Mutating a nanobody against a DUF4158 domain-containing protein

Our target was a DUF4158 domain-containing protein from Enterobacterales: MPVNFLSEDQKASYGNYHGELTKETLARYFHLDDFDRMNISEKRGDHNRLGYAVLLCTVRYLGRFPDLATSIPIVVIDFLAEQLHIENGSELVNLYNSGKQRRQHIVEITKIYGYTEFTDSRVVCSSIGI

The starting nanobody, numbered sequentially along its chain, was: QVQLVESGGGLVQAGGTLKLSCAASGSISSLNGMAWYRQAPGKQRELVASIQGADTTGYADSVKGRFTISKDNAENTLYLRMNSLKPEDTAVYYCKARRLRPYSSWFYWGQGTQVTVSS

Structure prediction before any mutation:
Amino acid sequence: MPVNFLSEDQKASYGNYHGELTKETLARYFHLDDFDRMNISEKRGDHNRLGYAVLLCTVRYLGRFPDLATSIPIVVIDFLAEQLHIENGSELVNLYNSGKQRRQHIVEITKIYGYTEFTDSRVVCSSIGI
Amino acid sequence: QVQLVESGGGLVQAGGTLKLSCAASGSISSLNGMAWYRQAPGKQRELVASIQGADTTGYADSVKGRFTISKDNAENTLYLRMNSLKPEDTAVYYCKARRLRPYSSWFYWGQGTQVTVSS
Repeated sequence: MPVNFLSEDQKASYGNYHGELTKETLARYFHLDDFDRMNISEKRGDHNRLGYAVLLCTVRYLGRFPDLATSIPIVVIDFLAEQLHIENGSELVNLYNSGKQRRQHIVEITKIYGYTEFTDSRVVCSSIGI
Repeated sequence: QVQLVESGGGLVQAGGTLKLSCAASGSISSLNGMAWYRQAPGKQRELVASIQGADTTGYADSVKGRFTISKDNAENTLYLRMNSLKPEDTAVYYCKARRLRPYSSWFYWGQGTQVTVSS
């Protein structure tokens, strides 16, 4: 049975990375499609490309962008880095988080994808379709 | 339930111009991005141009400055204007649409339209 909205307990659980991420979950939420890859390819440097991918897929999976306190599981970093042919993923995510591009990339993702971030962990995907 | 129908392909001499159309119908209000792909014989299908969200466009390096992607929201139609065509642009051109969802994306493809550029 499809669920339109998560319960308050489920919202809290999905608002942060918890437990083990299955291969199915990684493939469903952390696969980069060709539209995503076009956006990522425009970034300068592998730390910006990987960091952008982490922001994008985290908001898809958790319903909010990660902040600096959010621990990104190594399996997520490795899964995205492999798709982008990037080595040393953990070092590059750390470099990205110490840089100044994060806010600009969050604004860009919101503009392109229509994601709206809510403080109560609800995600609304706004379509700006044809 | 989204249907994409391409048209506008044909035979053209090098240096020529073509305009491809992709008419979209069905449950199209939730589409977030559309793109043109092409596949030359014996090669993998490649992204040529995309338009995402309201008006964010992207192009493959091989077509930048020659091709222009656009859309007509009133007609639910995606366009690709191809100028300065070269024989290496010969391919079947496909329209692709993306439906964004919070936890999954769904994709739709058209049937393709042949573009042949003679030298």

Every structure and binding outcome here was computed, and none was measured in an experiment.

We began with Y59L in the nanobody's CDR2, where the tyrosine only grazed the target's M38. When it was introduced, predicted binding declined sharply. No reliable pose emerged. So slight a contact hardly explained the loss, though the ring may have supported the nanobody's own structure.

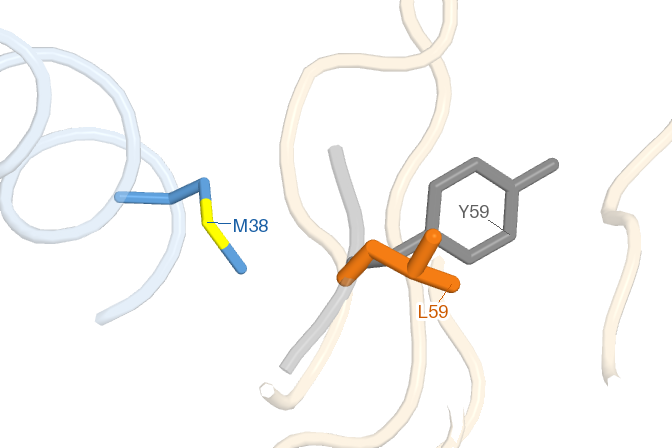
Y59L laid onto the earlier pose near target M38, with the old side chain gray, the new one orange and target residues blue. Each close-up shows one of several predicted models, with close polar atoms joined by dashes; the discussion ignores those that don't recur across predictions.

The second trial paired Q52N with L100M. In CDR2, Q52 hydrogen-bonded to the target's N39 and F35 backbone and rested against F35 and I112; in CDR3, L100 lay against the target's Y113. The prediction was that the target would be held far more weakly. The model found no dependable arrangement. The shorter asparagine may have fallen short of its partners, but methionine could also have been responsible.

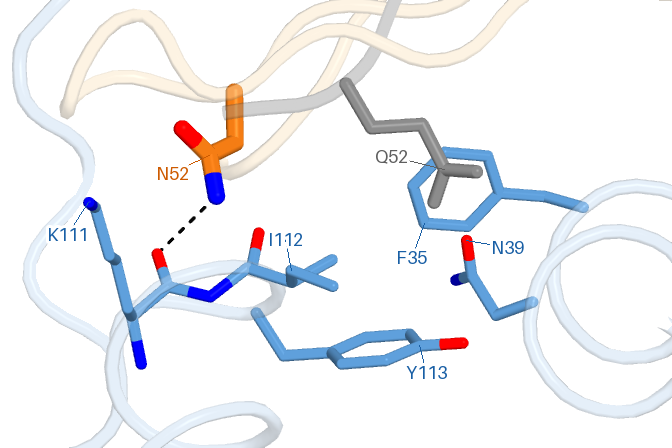
Q52N with target F35, N39, K111, I112 and Y113.

Next came Y59R with Y103F, replacing the tyrosine near the target's M38 and a CDR3 tyrosine that leaned on the target's Y29. This variant gave a large loss in predicted affinity. Its placement was uncertain, and we could not separate trading a ring for a charge at 59 from removing a hydroxyl at 103.

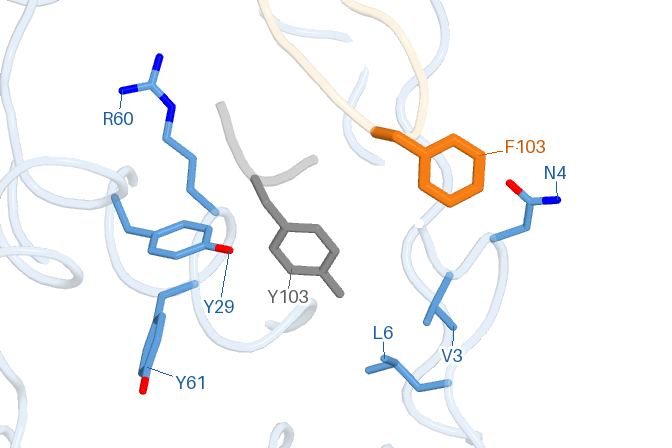
Y103F laid onto the earlier pose, with target residues including Y29, R60 and Y61.

The fourth trial combined G33W in CDR1 with D55W in CDR2, whose original residues just brushed the target's F35 and K111, respectively. With these introduced, computed affinity fell steeply. No convincing complex formed in the model, perhaps because one or both tryptophans lacked room.

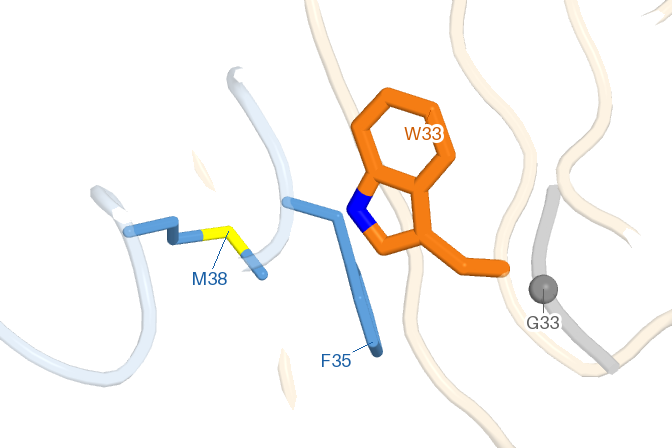
G33W with target F35 and M38.

We then came to S104D and F107Y in CDR3. S104 had no lasting target contact, while F107 sat against the target's D33 and F35. Relative to the running best, the pair strengthened the predicted association, and both were carried forward. Y107 kept that packing and added a hydrogen bond to D33, whereas D104 had no steady partner. A hydroxyl meeting a carboxylate was a plausible reason, although neither mutation was tested alone.

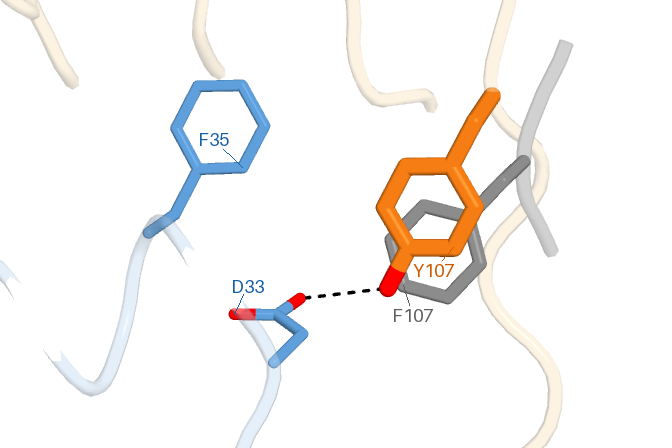
F107Y with target D33 and F35.

The sixth trial was R98V. This CDR3 arginine formed salt bridges with the target's D33 and D36 and packed against F35, while lying near the like-charged R60. When valine was introduced, modelled binding dropped drastically. There was no trustworthy pose. Pairing with two aspartates probably outweighed any repulsion from R60, and a short, neutral side chain could not replace it.

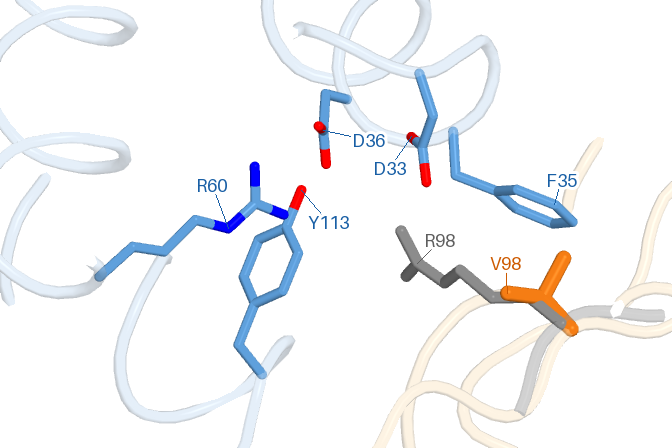
R98V laid onto the earlier pose, with target D33, F35, D36, R60 and Y113.

In CDR1, N32W replaced an asparagine that hydrogen-bonded to the backbone of the target's I112. The target was expected to be held much less tightly. The variant could not be placed with confidence, suggesting that a bulky ring was a poor substitute for a small amide against backbone.

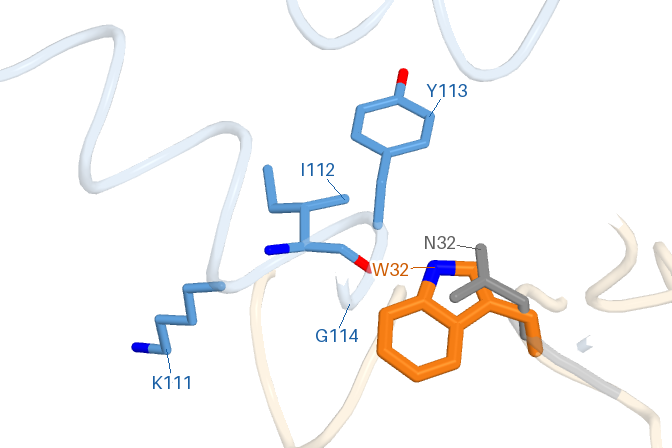
N32W laid onto the earlier pose, with target K111, I112, Y113 and G114.

The eighth trial, A35Y, changed a CDR1 alanine that lay against the target's F35. It gave a large predicted loss of affinity. Again the pose was unresolved. The alanine's methyl group probably left room for the target's ring, and tyrosine would have crowded that space.

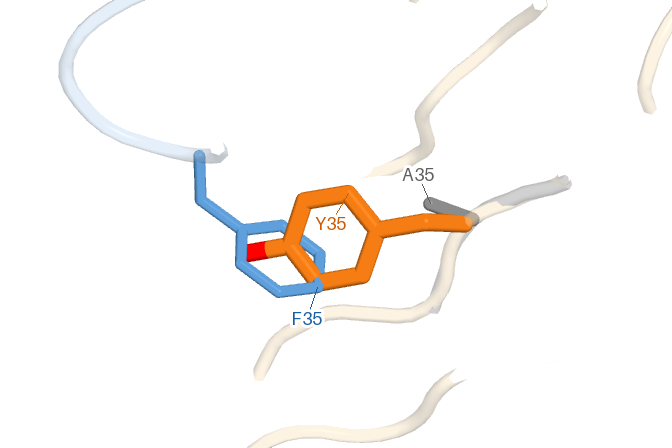
A35Y laid onto the earlier pose, with target F35.

Then we had Y103F with Y107F. By now Y103 rested on the target's R28 and Y29, while Y107 packed against D33 and F35 and hydrogen-bonded to D33. With both introduced, predicted affinity fell a long way. The pose shifted, F103 lay against the target's Y29, R60 and Y61, and F107 kept its packing without the hydrogen bond. At least one hydroxyl seemed to matter, but we could not tell which.

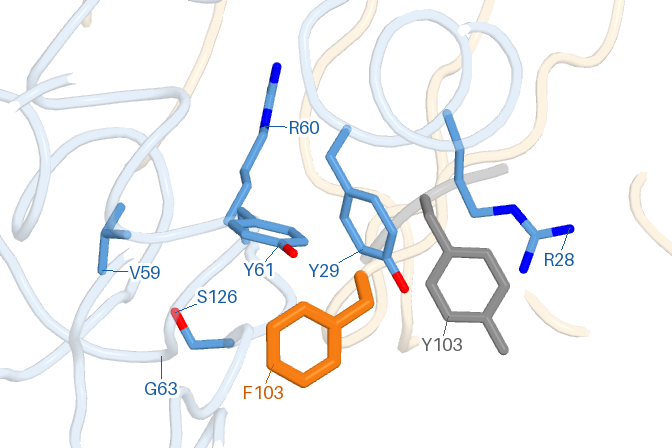
Y103F with target residues including R28, Y29, R60 and Y61.

The tenth trial joined S30D in CDR1 to T56Y in CDR2. S30 had no persistent target contact, and T56 touched the target's I112. Relative to the running best, these strengthened the computed association, so both stayed. In a shifted pose, D30 skimmed the target's S127, while Y56 spread across N39, E108 and I112 and hydrogen-bonded to E42. The wider coverage may have compensated for a salt bridge lost between the nanobody's D55 and the target's K111, although the credit belonged to the pair.

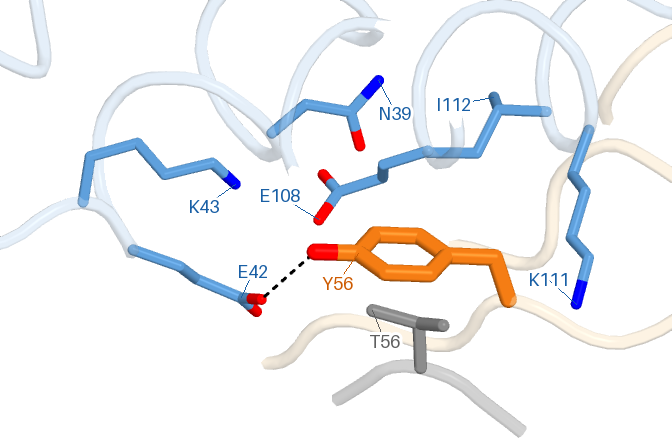
T56Y with target residues including N39, E42, E108 and I112.

Y107N then replaced the tyrosine that packed on the target's D33 and F35 and hydrogen-bonded to D33. When it was introduced, predicted binding declined severely. N107 made no steady target contact, and the nanobody's Q52 lost its bond to the F35 backbone, although its K71 gained contact with the target's I130. Polarity alone was apparently insufficient without the ring's reach and surface.

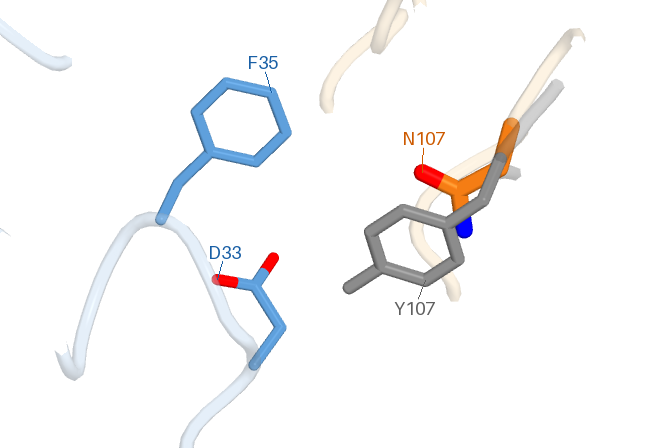
Y107N with target D33 and F35.

The twelfth trial was L31P with N32I in CDR1. The backbone of L31 hydrogen-bonded to that of the target's I128, and N32 bonded to the target's I112 backbone. The model predicted a far weaker hold on the target and gave no credible pose. Proline has no backbone NH and isoleucine has no polar side chain, so either could have disrupted these bonds.

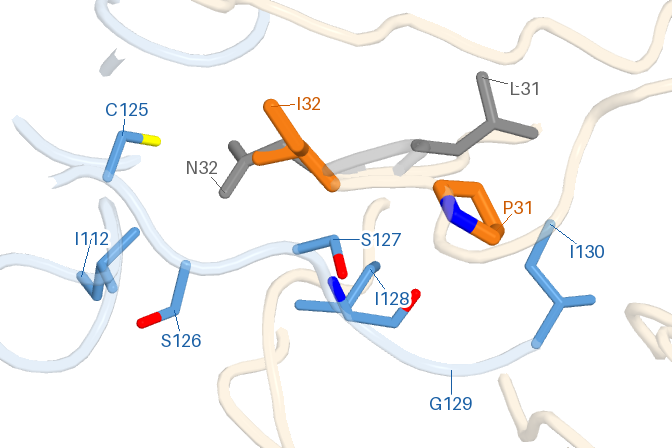
N32I and L31P laid onto the earlier pose, with target I112 and C125 through I130.

Y59F followed, at the tyrosine now lightly touching the target's M38 and E42. Predicted affinity was about level, and the running best stayed unchanged. Phenylalanine kept both glancing contacts. Taken with the earlier leucine result, this suggested that the ring mattered more than the hydroxyl.

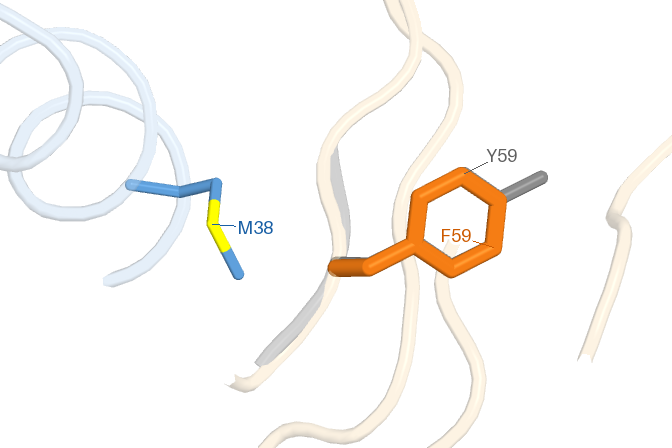
Y59F with target M38.

The fourteenth trial, P102G, replaced a CDR3 proline that grazed the target's R28, Y29 and R60. With glycine introduced, modelled affinity rose, and this became the running best. G102 brushed the target's Y115, V123 and C125, while the nanobody's Y103 moved from the target's R28 and Y29 onto R60. In the framework, K64 gained a salt bridge to the target's E42, and K71 packed against I130. Glycine's flexibility probably let the loop settle differently.

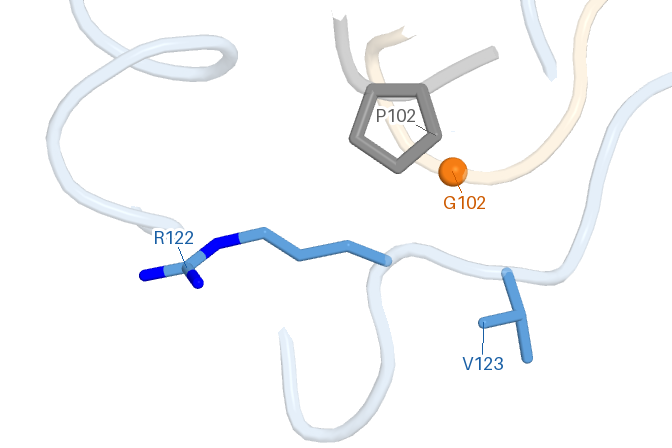
P102G with target R122 and V123, the old binder laid onto the new pose.

With N32F, we returned to the asparagine, now hydrogen-bonded to the target's backbone at both I112 and S126. Relative to the running best, it greatly weakened the predicted association. The pose moved, F32 lay on the target's I112, Y113 and G114, and the nanobody's K71 lost contact with I130. As with tryptophan, a ring's packing apparently could not replace the amide's hydrogen bonds.

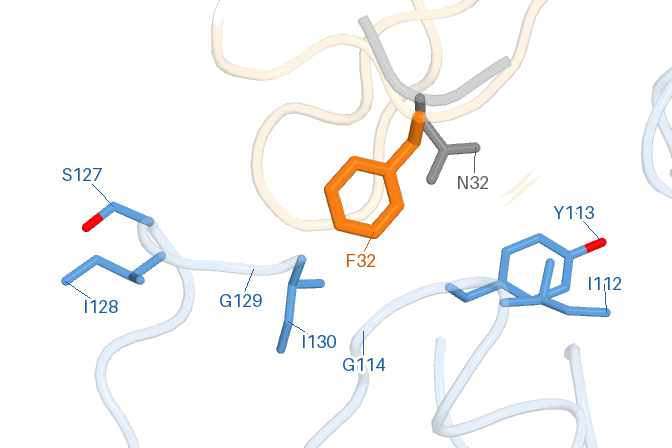
N32F with target residues including I112, Y113, G114 and I130.

The sixteenth trial combined Q52Y and Y107M. Both original residues packed on the target's F35, with Q52 also touching I112 and bonding to N39 and the F35 backbone, and Y107 bonding to D33. When these were introduced, predicted binding declined steeply. No well-defined pose remained. Crowding at 52 or losing the ring and hydroxyl at 107 could each have explained it.

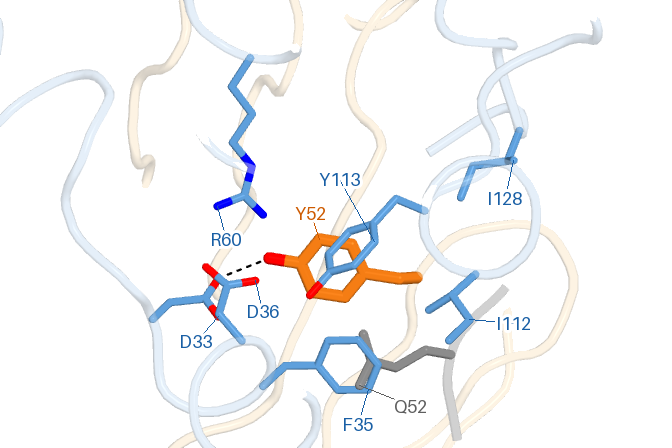
Q52Y with target residues including D33, F35, D36 and I112.

The overall best therefore carried S30D, T56Y, P102G, S104D and F107Y. It had a confidently modelled interface and was predicted to bind far better than the start. Its sequence was: QVQLVESGGGLVQAGGTLKLSCAASGSISDLNGMAWYRQAPGKQRELVASIQGADYTGYADSVKGRFTISKDNAENTLYLRMNSLKPEDTAVYYCKARRLRGYDSWYYWGQGTQVTVSS

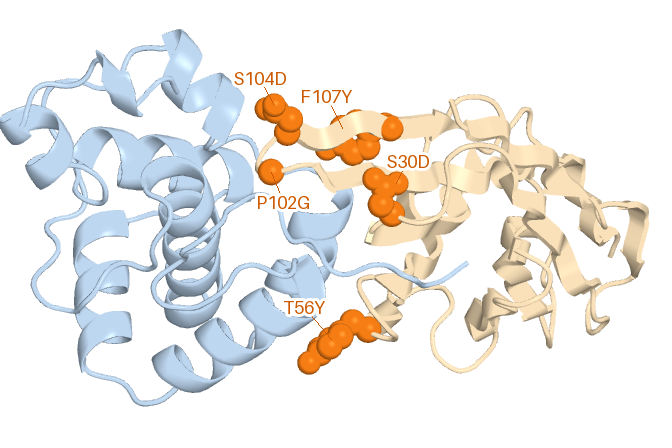
The final complex, with the target pale blue, the binder pale orange and side chains differing from the start as orange spheres.

So what did this target want? The predictions favored a close fit around its F35, supplied by the nanobody's A35, S50, Q52, K96, R98 and Y107. That meant a small side chain at 35, an arginine at 98 for the target's D33 and D36, and a ring at 107, preferably with a hydroxyl for D33. Glutamine at 52 and asparagine at 32 provided amides for the target's backbone, and the nanobody's L31 backbone paired with the target's I128.

Around that centre, the predictions favored an aromatic residue at binder position 59 and flexibility at 102. The best design also placed Y56 against the target's E108, K111 and I112, Y103 against R60 and Y115, and D104 in a salt bridge with R28, though their individual contributions were never isolated. The changes to avoid, by these predictions, were bulky rings at binder positions 32 and 35, leucine at 59, and short side chains that gave up the charge at 98 or the ring at 107.